A β-sheet that displays histidines, small polar residues and alanines, with helical arginines nearby, poses a mixed chemical problem: a binder must cover nonpolar patches while offering partners to the polar groups it shields from water. The target here was a ribosomal subunit interface protein from Micromonosporaceae, and the binder was a 77-residue minibinder. All structures, and all verdicts on whether a mutation helped, hurt or left binding unchanged, came from computation rather than measurement.

Target sequence: MVRVSAPPQPQVYVHGSIRPVLVEYASQKVTAALEHAPRPVLFVKLNLSHASARGVSEPYAVAVHADVSGVDIHVSATAATLTEAVDVAGQRLNARLSRAGRWR

Starting binder: MSELDRALKNFLEAKRRYEENGDEDRYAFMMAAWELASALDEAREEGEVSLSSDLSEAEVRELLKKYYEDHFFGNDQ

This is the structural model for those sequences.
Amino acid sequence: MVRVSAPPQPQVYVHGSIRPVLVEYASQKVTAALEHAPRPVLFVKLNLSHASARGVSEPYAVAVHADVSGVDIHVSATAATLTEAVDVAGQRLNARLSRAGRWR
Amino acid sequence: MSELDRALKNFLEAKRRYEENGDEDRYAFMMAAWELASALDEAREEGEVSLSSDLSEAEVRELLKKYYEDHFFGNDQ
């Protein structure tokens, strides 16, 4: 039986203009991905950024740093919208977590 | 040039621009930092971290930690 090992709530940093409902969305997507970690997650840090400069084609960035039982995982993504960036970062996080079972 | 060497070079260039221009380059610098950190993570997972730079893996991770705490997760610039 898999142990009940809920990941901690992300420590979220927001830079630039990002609506609170989207911050919550990003937190939920990252937490959902980390629920699939094969080992306890010790911390999660999440940076959500919106570039203020004009001419940036992908002004939204998501950066995730997770510690899965002593193993660091860094994933990031940029996109034209925050939800796209979050979805891509979540996909990258899932990919890294699927490899985590081989860390013995 | 390896992917890790390229990521380190990009990070060092982004760092220099950020130090020169400040907040205008913070976003690009953060992204370069995360790309380097991700490359280091993957190299370590594969059991091999090889840098052609004078900087060691430990020195690079210390630089990343400094900027995480001071600029990306710390106080607002």

Initially, binder helix 2 laid Y27, M30, M31 and W34 across the sheet, with D41 at target H74 and E45 at target R96 and R99. Each candidate was compared with the parent sequence, the best design so far, and its mutations were carried forward only if it ranked better.

## Candidate 1

D76→N left the ranking about the same. This binder loop position had no steady contact, and asparagine only grazed target Y13, V14 and H15. The mutation was not kept.

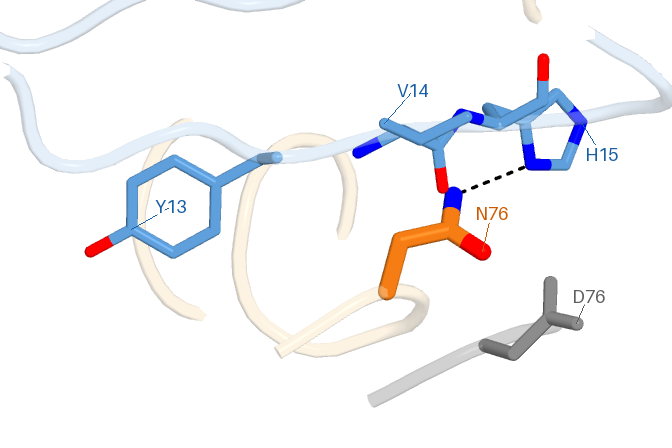
D76→N near target Y13, V14 and H15, with the old side chain gray, the new one orange and target residues blue. Only one of the repeated predictions is pictured each time, with dashes for its possible hydrogen bonds; the description keeps to bonds found in a majority of the models.

## Candidate 2

S38→Q + E42→W ranked worse. Binder S38 had hydrogen-bonded to the backbone of target H74, while E42 had brushed target R96. The candidate could not be placed reliably, so crowding by either larger side chain was only a possible explanation.

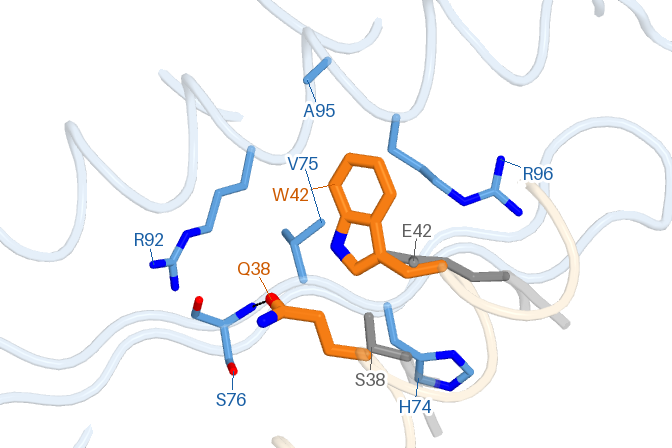
S38→Q + E42→W near target H74, S76 and R96.

## Candidate 3

With M30→H + E45→W, the modelled interaction got weaker. Histidine kept methionine's contact with target N47 and added a hydrogen bond. Tryptophan lay against target R96, R99 and W103, but glutamate's salt bridges to the arginines were gone. The packing may not have repaid the lost charge pairing.

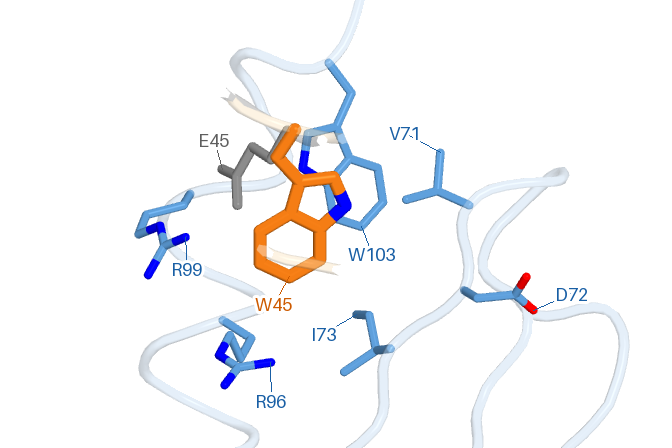
E45→W near target R96, R99 and W103.

## Candidate 4

D41→Y + D76→S was expected to be a much weaker binder. Binder D41 had touched target D72 and hydrogen-bonded to both the backbone and side chain of target H74. No dependable pose emerged. Since binder D76 had no steady contact, the bulky tyrosine was the likelier cause.

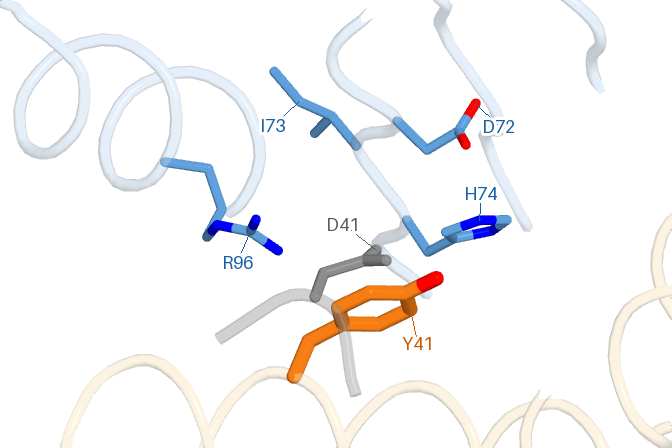
D41→Y near target D72, H74 and R96.

## Candidate 5

D41→S + Y68→I weakened the modelled interaction. Serine exchanged aspartate's hydrogen bonds to target H74 for others to target R96 and the D72 backbone. On binder helix 3, isoleucine lost tyrosine's hydrogen bond and packing with target H74. Either mutation could have contributed by leaving that histidine less well partnered.

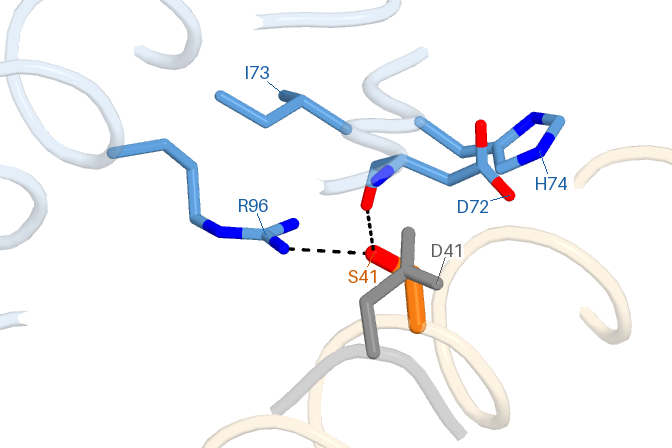
D41→S near target D72, H74 and R96.

## Candidate 6

D41→L + D76→H ranked far worse, and the binding geometry was uncertain. Leucine resembles aspartate in shape, but its side chain cannot hydrogen-bond to target H74. This suggested a need for polarity at binder position 41, although the loop mutation was not tested separately.

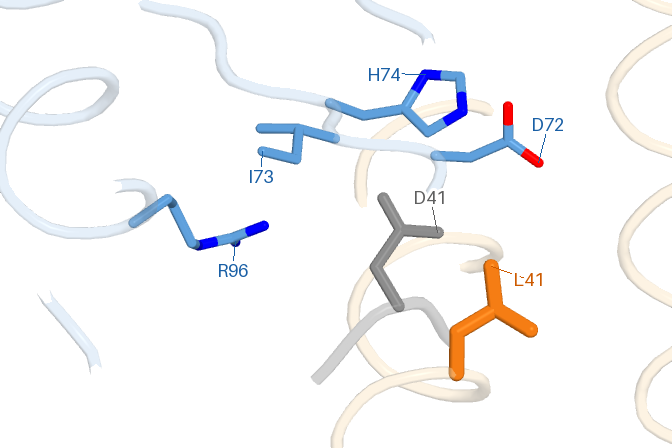
D41→L near target D72, H74 and R96.

## Candidate 7

After D23→E + L40→F, predicted binding was essentially unchanged. The longer glutamate reached from a binder loop to form a new hydrogen bond with target S52, while binder position 40 stayed out of contact. An added hydrogen bond thus did not guarantee a gain, and neither mutation was kept.

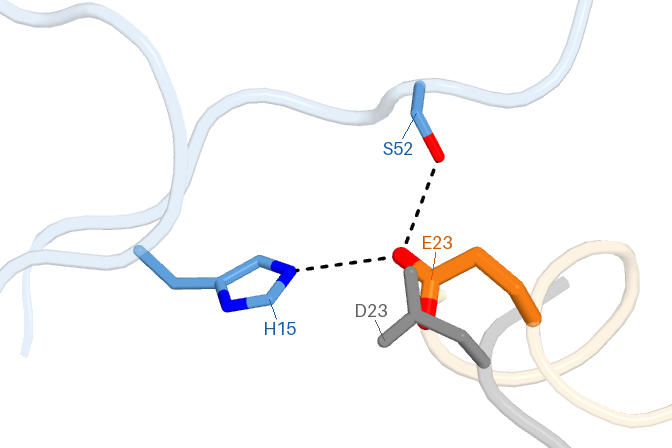
D23→E near target H15 and S52.

## Candidate 8

D41→S alone made the modelled interaction much weaker. No trustworthy placement was found, suggesting that this parent sequence depended on aspartate's hydrogen bonds to target H74. The contacts did not explain why the loss had been milder alongside Y68→I.

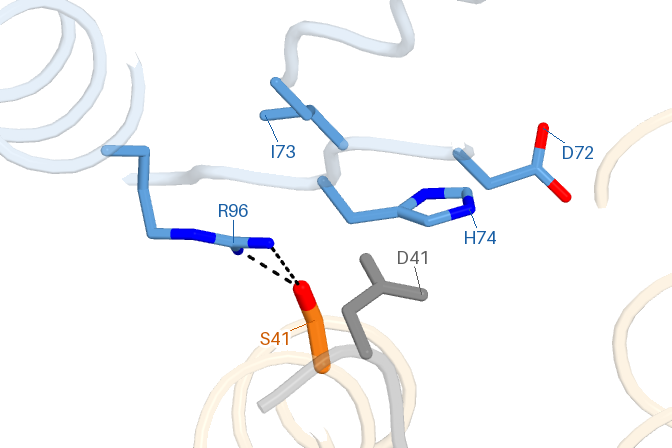
D41→S beside target D72, I73, H74 and R96.

## Candidate 9

W34→M + F72→S ranked far worse, with no reliable pose. Binder W34 had covered target A63, V64 and H74 through S76, a surface that flexible methionine might fill less well than a flat ring. Binder F72 had bonded to target N47 through its backbone, but its ring could also have supported helix 3.

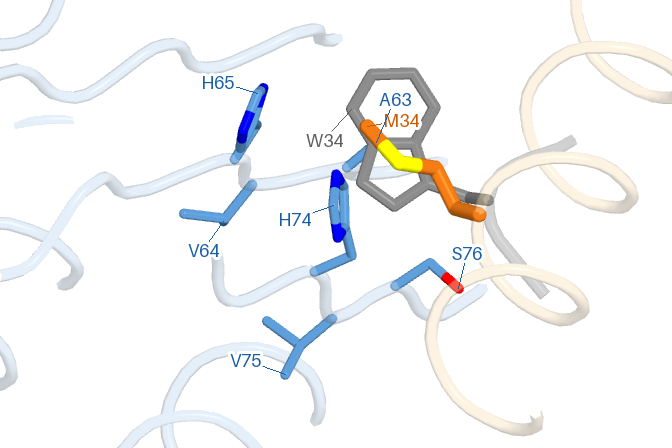
W34→M near target A63, V64, H74 and S76.

## Candidate 10

E42→F + F72→I was predicted to bind much more weakly, and its position on the target was unresolved. The old contacts, a glancing one from binder E42 to target R96 and a backbone hydrogen bond from binder F72 to target N47, did not explain so large a loss.

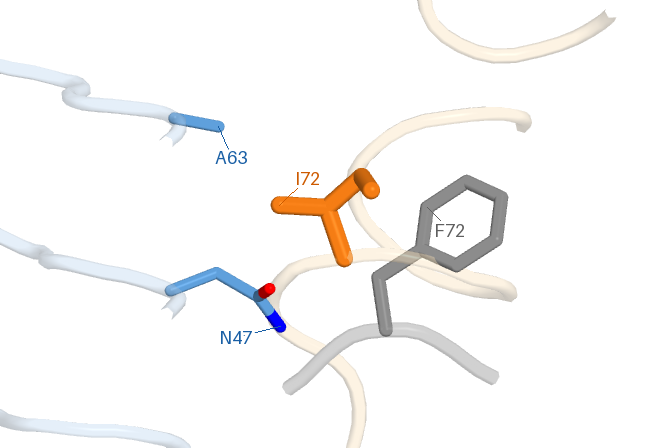
F72→I near target N47 and A63.

## Candidate 11

D23→G + F73→G ranked worse. Binder D23 had no steady contact, whereas F73 had rested on target Y13 and K45. Glycine offers no side chain for such packing and may have loosened both loops, but the pose was too uncertain to confirm this.

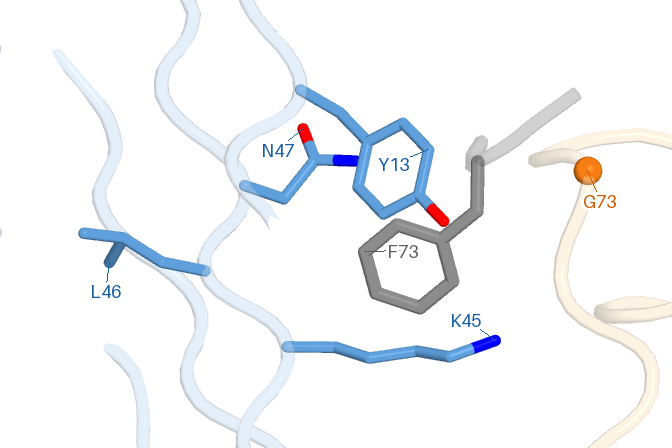
F73→G near target Y13 and K45.

## Candidate 12

The modelled interaction got much weaker with D41→F + E45→D, and no convincing complex emerged. Phenylalanine could not reproduce aspartate's hydrogen bonds to target H74, while the shorter acid at binder position 45 may have fallen short of target R96 and R99.

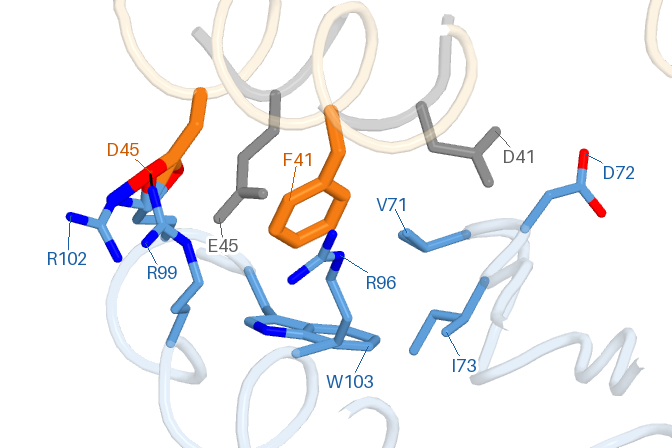
D41→F + E45→D near target D72, R96 and R99.

## Candidate 13

Y27→W + W34→Y was expected to be a weaker binder. Binder Y27 had nestled against target S49, A51, P59 and A61, hydrogen-bonding to the backbone of target E58 and Y60. Tryptophan lost those bonds and lay against target H15, N47 and S49. Binder Y34 still covered target A63, but without the old backbone hydrogen bonds. Keeping both positions aromatic was not sufficient.

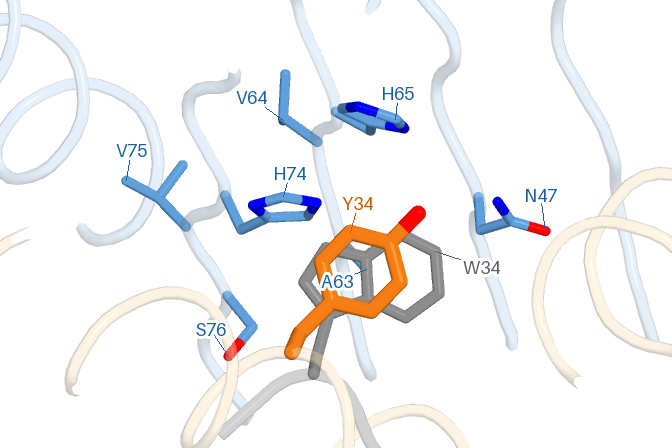
W34→Y near target A63, V64, H65 and H74.

## Candidate 14

R26→L + M31→V ranked better and became the parent sequence. Leucine gave up arginine's hydrogen bond and packing with target H15, and valine kept methionine's contact with target T78 but not A61. Elsewhere, binder Y27 gained target H50, binder M30 moved from target N47 to H15, and binder W34 left target V64 and gained N47. The smaller side chains may have let helix 2 settle differently, though neither could be credited alone.

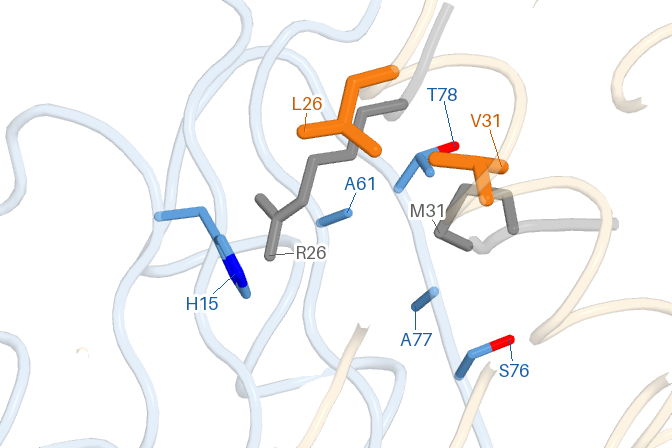
R26→L + M31→V near target H15, A61 and T78.

## Candidate 15

W34→F + A37→L strengthened the modelled interaction, and both mutations were kept. Phenylalanine retained tryptophan's contacts with target N47 and A63 while releasing S49 and A61. Leucine, like alanine, lay against target H74. A compact ring on the sheet, fuller nonpolar cover for the histidine, or both may have improved the fit.

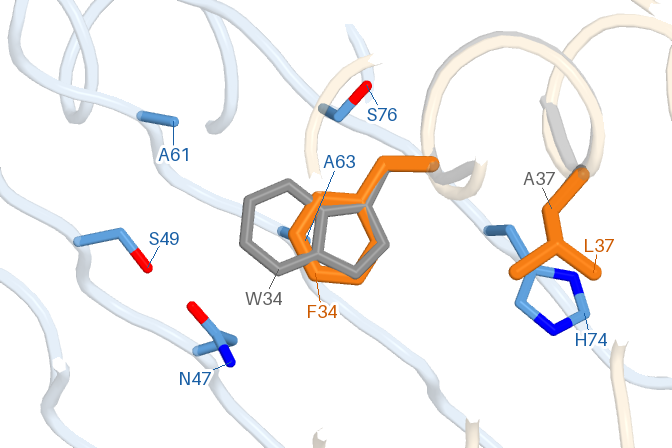
W34→F + A37→L near target N47, A63 and H74.

## Candidate 16

D41→S was expected to give a stronger binder this time, and it joined the parent sequence. Aspartate had hydrogen-bonded to target H74 and formed a salt bridge with target R96. Serine hydrogen-bonded to the backbone of target D72 and H74 and to R96, while binder S38 gained a bond to target S76.

The same mutation had ranked far worse in candidate 8. The intervening changes at binder positions 26, 31, 34 and 37 had perhaps seated the helix where a short hydroxyl side chain could reach these partners well.

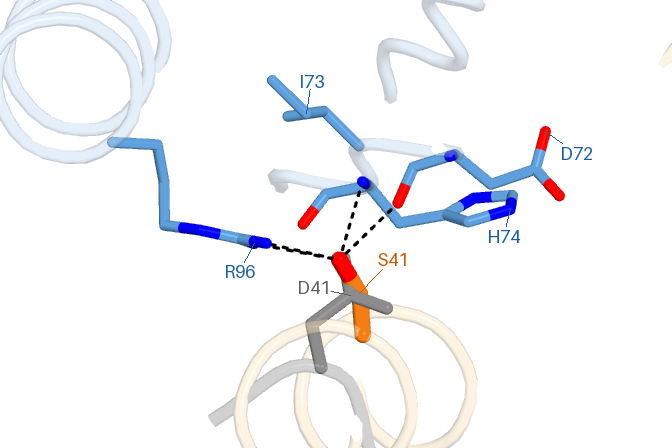
D41→S with target D72, H74 and R96.

## Candidate 17

L26→Q + F73→T ranked worse and was discarded. Binder L26 had by now come to rest on target H15, a contact that glutamine lost. Binder F73 had spread over target Y13, K45, L46, N47, A63 and H65, whereas threonine reached only Y13. Binder Y68 also lost target H65. Reduced nonpolar coverage from either mutation was a plausible cause.

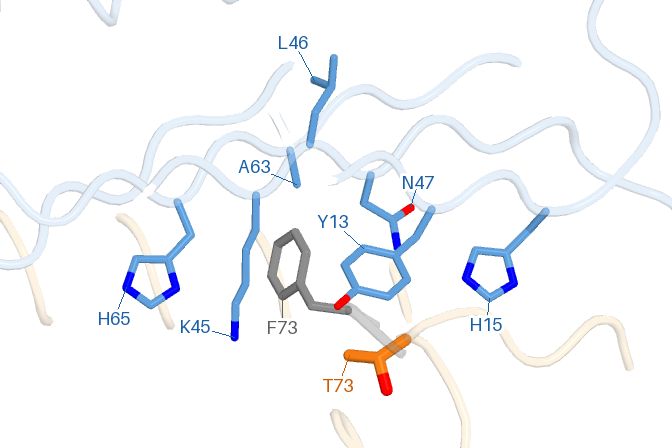
F73→T near target Y13, K45, N47 and H65.

The best design overall was candidate 16, carrying R26→L + M31→V + W34→F + A37→L + D41→S. It ranked far better than the start, and its interface was predicted with confidence.

Final binder: MSELDRALKNFLEAKRRYEENGDEDLYAFMVAAFELLSALSEAREEGEVSLSSDLSEAEVRELLKKYYEDHFFGNDQ

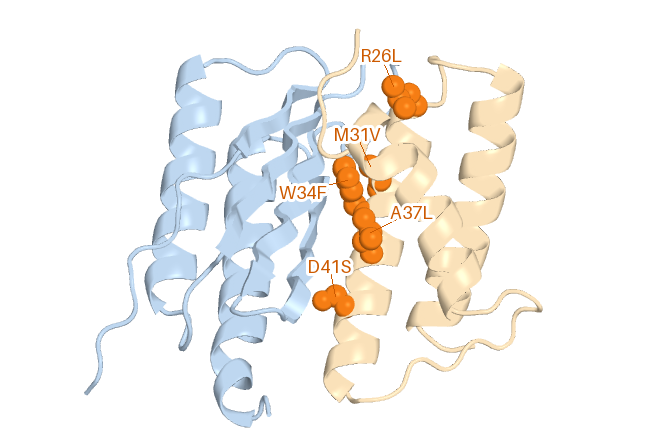
The final complex, with the target pale blue, the binder pale orange and side chains that differ from the start as orange spheres.

For this target, the predictions favored a binder helix that ran from nonpolar packing to polar pairing. Binder Y27 combined ring packing with hydrogen bonds to the backbone around target P59. Nonpolar side chains covered the sheet: binder L26 and M30 on target H15, V31 on target T78, F34 on target N47 and A63, and L37 on target H74. Small polar S38 and S41 bonded along the target strand around H74, and acidic E42 and E45 paired with target R96 and R99. Beyond helix 2, aromatic Y68 and F73 covered the target's H65 and Y13 region, while the binder's F72 backbone bonded to target N47.

The predictions disfavored bulky residues at binder positions 38, 41 and 42, and replacement of binder Y27, E45, Y68, F72 or F73, although this evidence came from paired mutations. At position 41 they favored a small polar side chain, with the choice between aspartate and serine depending on the rest of the helix.